Student: The target is Replication factor A protein 3 from Serendipita, possibly a single domain of it: MDHKAPRVNAARMRSYLGETVRCPCKIKSINGNRAVVELADGGDIEVSISDDGNIRDKFVEIVGKVETPTTLKMFTALNLGDNIDMAAVNHTIELMHTAVMAEYWGTKP

The starting antibody Fv is: VH: EVQLVESGGGLVQPGGSLRLSCAASGFTVTSAMMHWVRQAPGKGLEWVAATDALSGYITYADSVKGRFTISADTSKNTAYLQMNSLRAEDTAVYYCARDNYYHPNYLAYWGQGTLVTVSS VL: DIQMTQSPSSLSASVGDRVTITCRASQSISTLFAWYQQKPGKAPKLLIYSASTLQSGVPSRFSGSRSGTDFTLTISSLQPEDFATYYCQQASGTPTFGQGTKVEIK

Tutor: Every structure and binding effect discussed here is a computed prediction, and none is a measurement.

Student: Numbering each chain sequentially, what does heavy D52→W/L54→Y/P104→Q do?

Tutor: It is predicted to be strongly deleterious. In the starting design, heavy D52 in CDR-H2 forms a salt bridge with target R14 and rests against target P69. Heavy L54 also lies against R14, while heavy P104 in CDR-H3 meets target T70. The variant has no reliable pose. Tryptophan removes the charge pairing and adds bulk, a plausible cause, though the three mutations cannot be separated.

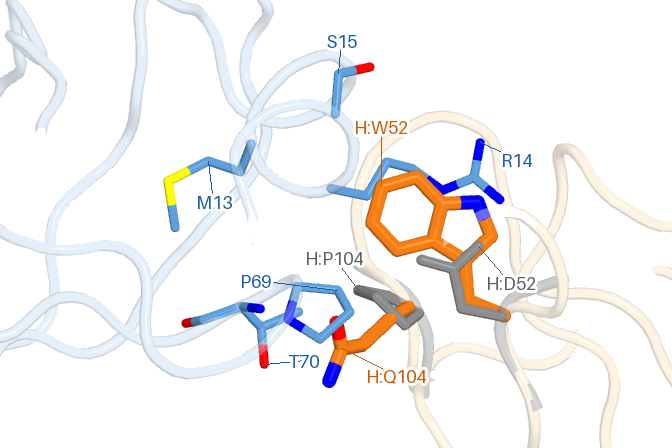
Heavy D52→W/P104→Q laid onto the earlier pose near target R14, P69 and T70, with old side chains gray, new ones orange and target residues blue. Dashes in these pictures mark polar contacts in a single prediction; the text counts only contacts that most of the models share.

Student: What about heavy S31→L/P104→E?

Tutor: The modelled interaction gets much weaker, and no dependable pose emerges. Heavy S31 in CDR-H1 only grazes target R14, so leucine may crowd it. Glutamate replaces the rigid proline ring beside target T70 with a flexible, charged side chain, which could unsettle the loop.

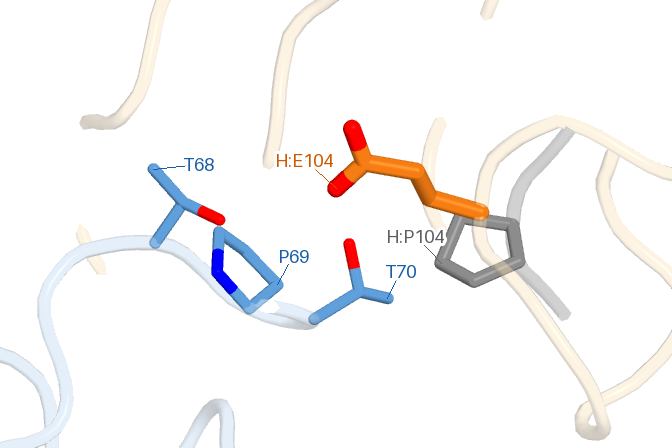
Heavy P104→E beside target T68, P69 and T70.

Student: And heavy D52→R/L54→Y?

Tutor: This pair is predicted to be severely deleterious, leaving the binder's placement uncertain. Arginine puts a positive charge where aspartate paired with target R14, so repulsion is a reasonable inference. The larger ring at heavy 54 may contribute too.

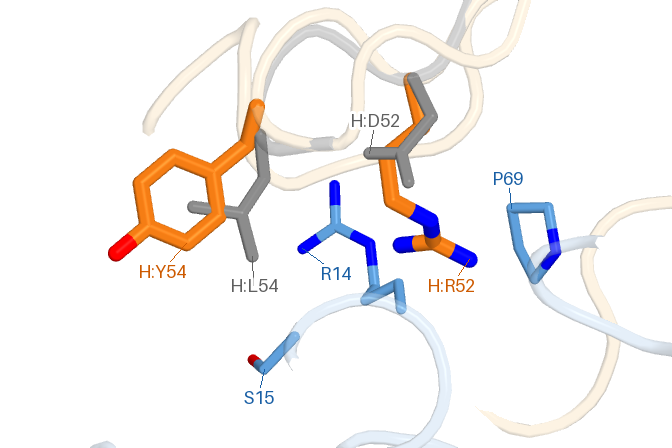
Heavy D52→R/L54→Y laid onto the earlier pose near target R14, S15 and P69.

Student: How does heavy S31→G/D52→V/Y57→R/light S50→G fare?

Tutor: Predicted binding weakens greatly, with no trustworthy pose. Valine cannot keep the salt bridge to target R14, and arginine removes the heavy Y57 ring that lies against target T68 and P69. The serines make only faint contacts, light S50 in CDR-L2 with target K28 and D44, so the CDR-H2 mutations are the likelier causes.

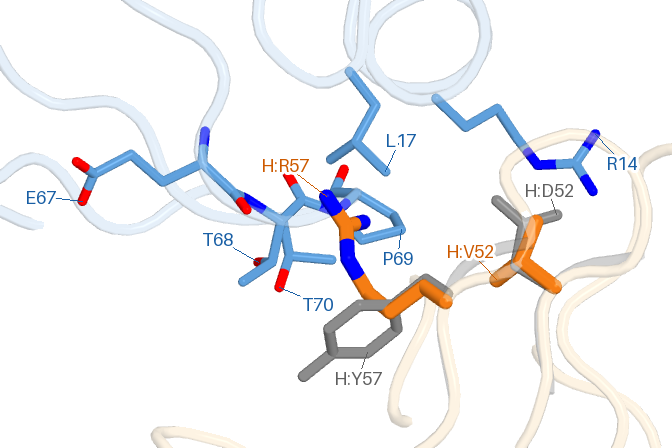
Heavy D52→V/Y57→R laid onto the earlier pose near target R14, L17, T68 and P69.

Student: What happens with heavy L54→F/Y102→R?

Tutor: The modelled interaction gets weaker. Heavy F54 sits against target S15, where leucine sat against R14. In CDR-H3, heavy Y102 made a backbone-to-backbone hydrogen bond with target D44, and arginine instead bonds to the backbone of target D41. It gains no salt bridge despite the acidic neighbours. Either shift could be responsible.

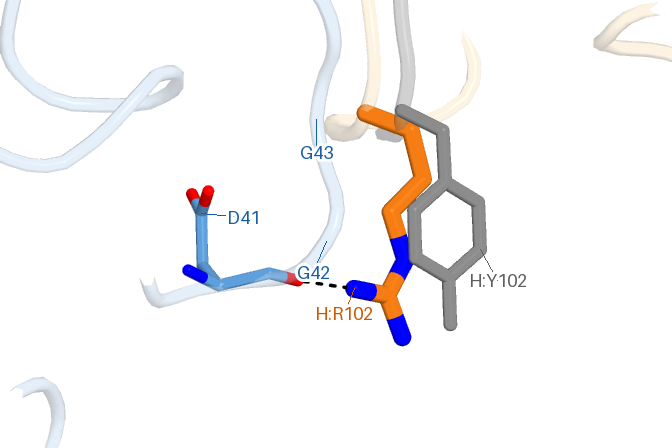
Heavy Y102→R beside target D41, G42 and G43.

Student: Next is heavy T30→I/N100→H/Y101→K/Y102→T.

Tutor: That is predicted to be beneficial, and it becomes the working design. Heavy I30 keeps the hydrogen bond to target R14, which uses the binder's backbone and so needs no threonine. Heavy 100 still has no lasting contact, and K101 brushes target A11 as tyrosine did. Heavy T102 gives up the backbone bond to target D44 and settles against D41. A compact side chain may suit this target loop, but no single mutation can take the credit.

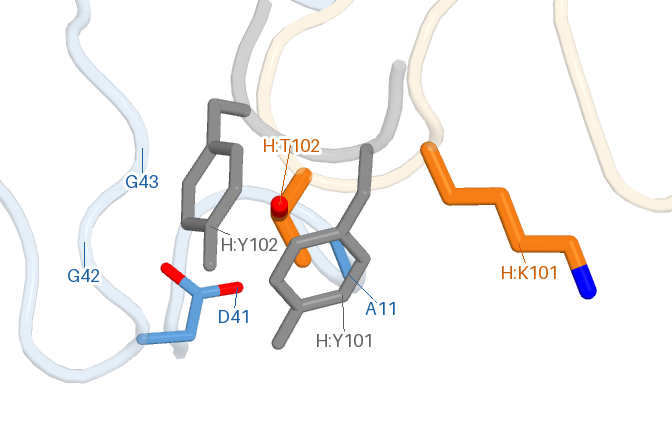
Heavy Y101→K/Y102→T near target A11, D41, G42 and G43.

Student: From there, what does heavy M33→Y/light L32→N do?

Tutor: It makes the modelled interaction far weaker, and the pose becomes unreliable. Heavy M33 touches target P69, while light L32 in CDR-L1 lies across target V36, D44 and E46. Tyrosine may be too broad for the first spot, and polar asparagine is a poorer partner for valine.

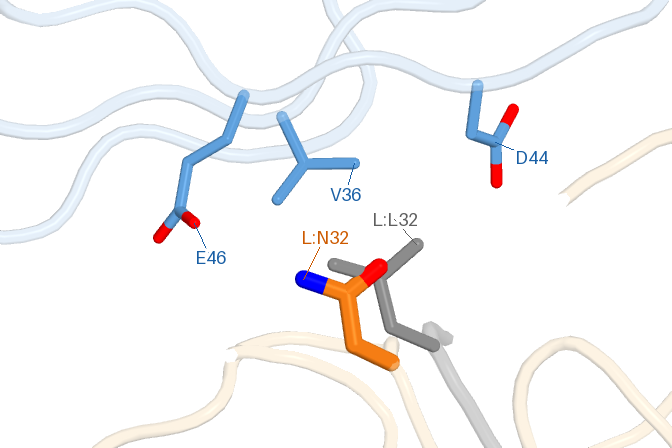
Light L32→N near target V36, D44 and E46.

Student: And heavy A108→D/light A91→Y?

Tutor: The prediction is deleterious. Neither CDR3 position holds a steady contact with the target, before or after. Elsewhere, heavy N105 gains a hydrogen bond to target T70, and light T31 stops resting against target K28. The effect seems indirect, and these contacts do not settle its cause.

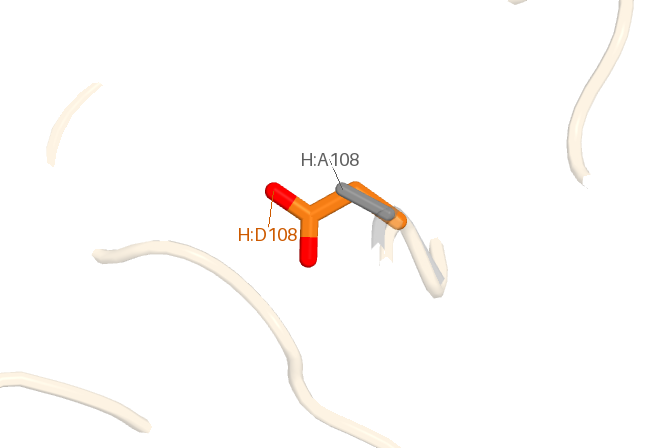
Heavy A108→D, with no target residue close enough to draw.

Student: What of heavy L54→F/N105→Q/light S30→D?

Tutor: It is predicted to be neutral, so the working design stays. Heavy F54 covers target R14 and S15, as leucine now does. Heavy Q105 meets target T70 more fully and bonds to the backbone of D44, and heavy H103 bonds to the backbone of target G42. Light D30 keeps serine's contacts with target S29 and V36 and adds a salt bridge to K28. However, heavy M33 loses target P69 and light T31 no longer leans on K28, which may cancel the gains.

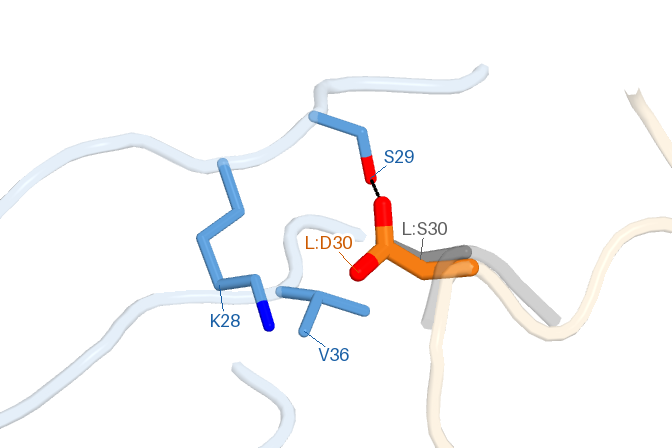
Light S30→D beside target K28, S29 and V36.

Student: How about heavy D99→G/A108→D/light G93→D?

Tutor: The modelled interaction gets stronger, and all three mutations join the working design. The contacts do not explain why. Neither heavy position engages the target, light D93 only skims target E46 where glycine's backbone bonded to it, and light S30 loses its bond to target S29. Since heavy A108→D is accepted here, light A91→Y looks the likelier problem in the earlier pair.

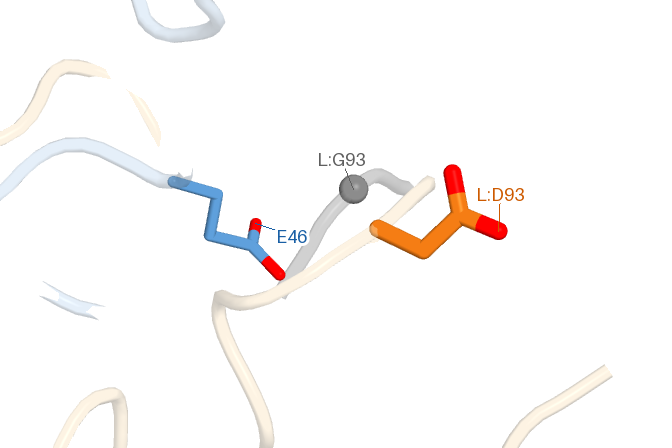
Light G93→D beside target E46.

Student: What follows from heavy S55→G/light L32→I/S50→L?

Tutor: A strongly deleterious prediction, without a credible pose. Glycine removes the side chain that meets target L17, and leucine puts a nonpolar group near target D44. Isoleucine keeps light 32 hydrophobic, but its branching may fit differently against target V36 and E46. Any of these could matter.

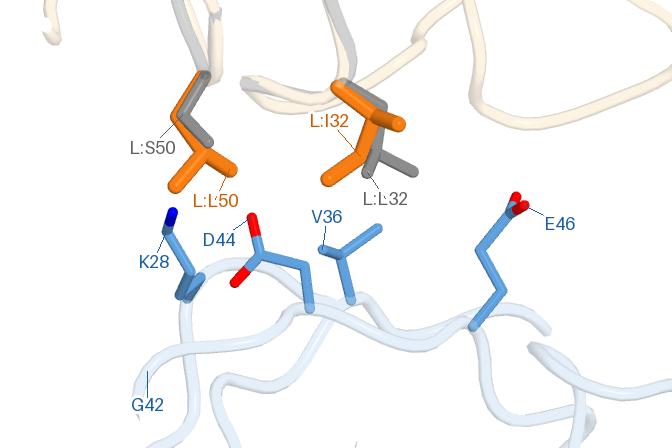
Light L32→I/S50→L laid onto the earlier pose near target K28, V36, D44 and E46.

Student: And heavy M33→Q/S55→D/light S92→R?

Tutor: The modelled interaction is much weaker, and no pose can be trusted. Glutamine brings polarity to target P69, and aspartate brings charge to target L17, both nonpolar partners. Light S92 in CDR-L3 hydrogen-bonds to target E46. Arginine could in principle pair with that glutamate, but it does not rescue this combination.

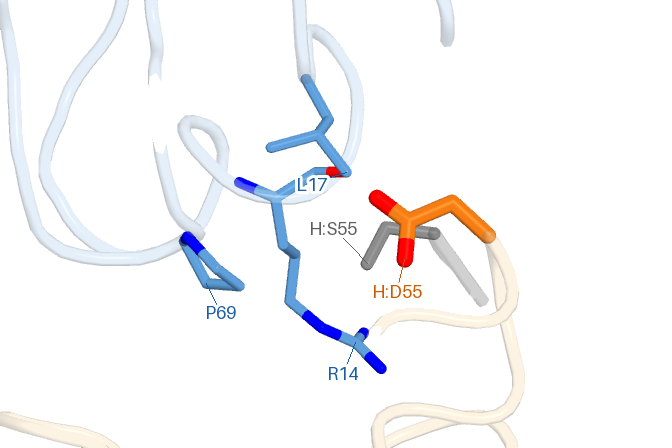
Heavy S55→D laid onto the earlier pose near target R14, L17 and P69.

Student: What does heavy D52→Y/light S92→I/D93→W give?

Tutor: It is predicted to be highly deleterious, and the binder adopts a different pose. Heavy Y52 leaves target R14 and lies against L17, T68 and P69. Light I92 touches target V36 and E46 without serine's hydrogen bond, and light W93 spreads over target R34, A35 and E46. The added nonpolar contact apparently cannot replace the salt bridge and the original fit.

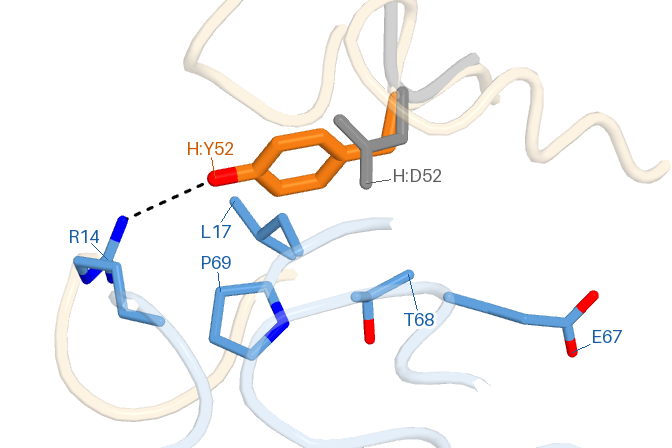
Heavy D52→Y near target R14, L17, T68 and P69, with the old binder laid onto the new pose.

Student: Then heavy Y57→F/light S92→T?

Tutor: The modelled interaction is essentially unchanged, and neither mutation is kept. Heavy F57 holds the same contacts with target T68 and P69, suggesting that the ring matters more than the hydroxyl. Light T92 still touches target E46 but without the hydrogen bond, so that bond appears dispensable here.

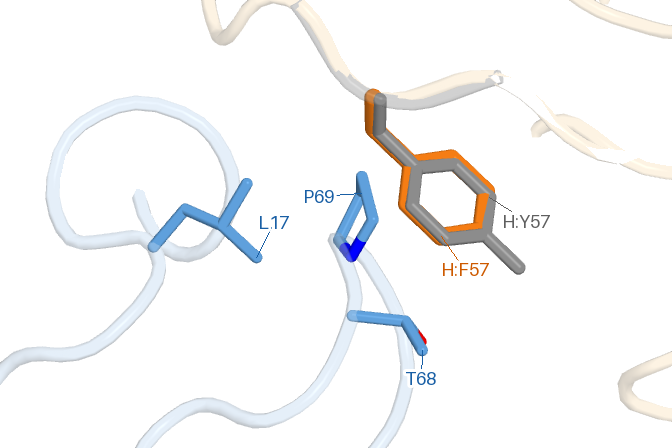
Heavy Y57→F beside target L17, T68 and P69.

Student: What about heavy Y106→S/light T94→P?

Tutor: This pair is predicted to be beneficial and enters the working design. Neither CDR3 position contacts the target steadily, before or after, but other residues shift. Heavy K101 now rests against target A11, T102 against target D41 and H103 against target G43. Meanwhile heavy H103 leaves target T70, and light L32 leaves target D44. Less bulk in one loop or more rigidity in the other may reseat CDR-H3.

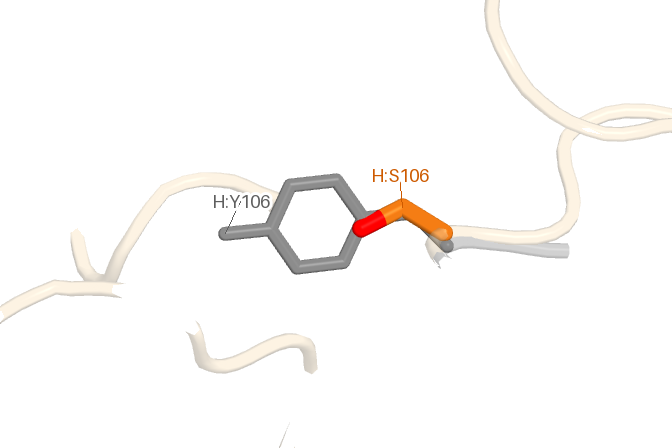
Heavy Y106→S, with no target residue near enough to show.

Student: How does heavy D52→E/Y57→R/light S50→V do?

Tutor: Predicted binding falls sharply, and the pose is unresolved. Glutamate keeps the charge facing target R14, though its extra length may misplace it. Arginine removes the ring beside target P69. Light S50 now hydrogen-bonds to target K28 and D44, which valine's side chain cannot do. With those losses alongside it, glutamate cannot be judged alone.

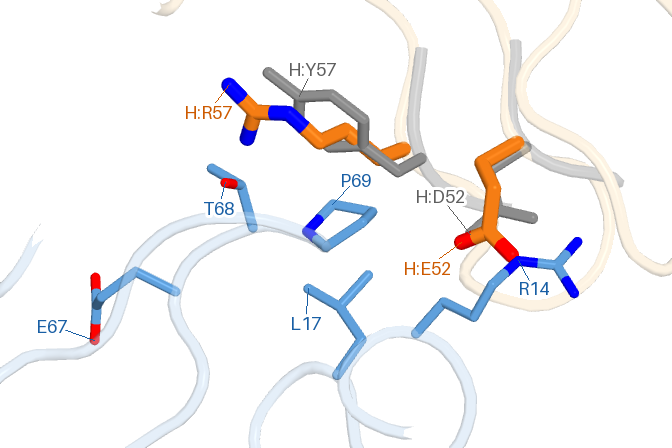
Heavy D52→E/Y57→R laid onto the earlier pose near target R14, L17, T68 and P69.

Student: And heavy Y57→R/light S30→G/S50→P?

Tutor: Its predicted effect is strongly deleterious. Heavy R57 still reaches target T68 and P69 and adds L17, but heavy D52 loses its contact with P69. Light G30 keeps only a faint touch on target V36. Light P50 loses the hydrogen bonds to target K28 and D44, and heavy H103 also loses a bond to D44, although light L32 regains contact there. The thinner polar network plausibly accounts for part of the loss.

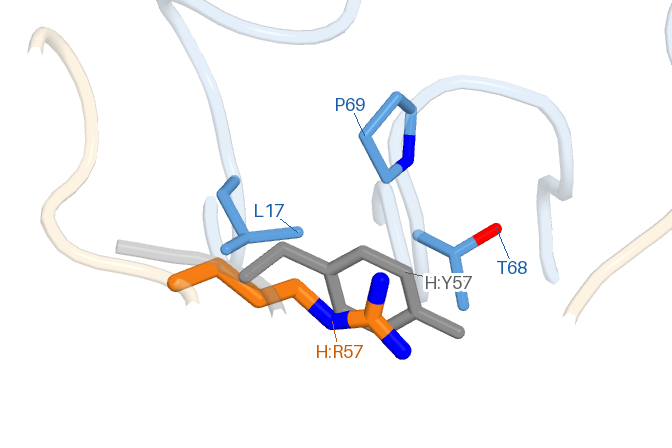
Heavy Y57→R beside target L17, T68 and P69.

Student: What happens with heavy T102→P/light T31→I?

Tutor: The modelled interaction gets far weaker. Heavy P102 leaves target D41 and only grazes G42 and G43, while its neighbour, heavy H103, loses its hydrogen bonds to the backbone and side chain of target D44. Proline may distort the loop. Light I31 stays against target K28 and D44 but lacks the hydroxyl that let threonine bond to them. Both mutations seem to undermine the same polar patch.

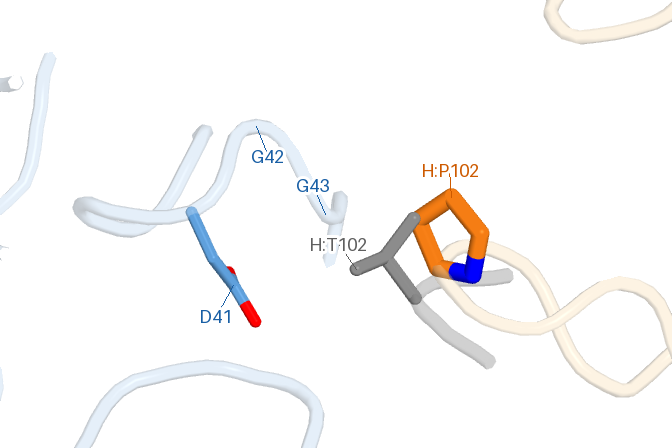
Heavy T102→P beside target D41, G42 and G43.

Student: Which design is best overall?

Tutor: The one carrying heavy T30→I/D99→G/N100→H/Y101→K/Y102→T/Y106→S/A108→D/light G93→D/T94→P. Its modelled interaction is far stronger than that of the starting design, and its predicted interface is confident: VH: EVQLVESGGGLVQPGGSLRLSCAASGFTVISAMMHWVRQAPGKGLEWVAATDALSGYITYADSVKGRFTISADTSKNTAYLQMNSLRAEDTAVYYCARGHKTHPNSLDYWGQGTLVTVSS VL: DIQMTQSPSSLSASVGDRVTITCRASQSISTLFAWYQQKPGKAPKLLIYSASTLQSGVPSRFSGSRSGTDFTLTISSLQPEDFATYYCQQASDPPTFGQGTKVEIK

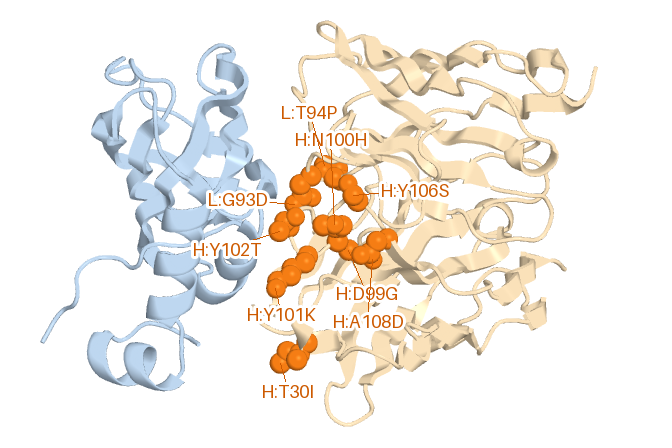
The whole final complex, with the target pale blue, the binder pale orange and side chains that differ from the start as orange spheres.

Student: So what does this target want from a binder?

Tutor: Around target R14, L17 and P69, the predictions favor aspartate at heavy 52 for the salt bridge and an aromatic ring at heavy 57. They favor keeping heavy M33, L54 and the small S55 around them, with the backbone of heavy 30 bonding to R14.

Around target K28 and D44, they favor hydrogen-bonding side chains: the small hydroxyls of light T31 and S50, and heavy H103. Compact heavy T102 meets target D41, and heavy P104 meets target T70. Light L32 supplies nonpolar contact with target V36, and serine or threonine at light 92 suits target E46.

The predictions argue against replacing heavy D52 or P104, putting arginine at heavy 57, or stripping the hydroxyls from light 31 and 50, although all of these come combined with other mutations. Extra contacts alone do not ensure stronger predicted binding. The favored variants mostly alter CDR3 positions with little direct contact, while preserving the salt bridge and its neighbours.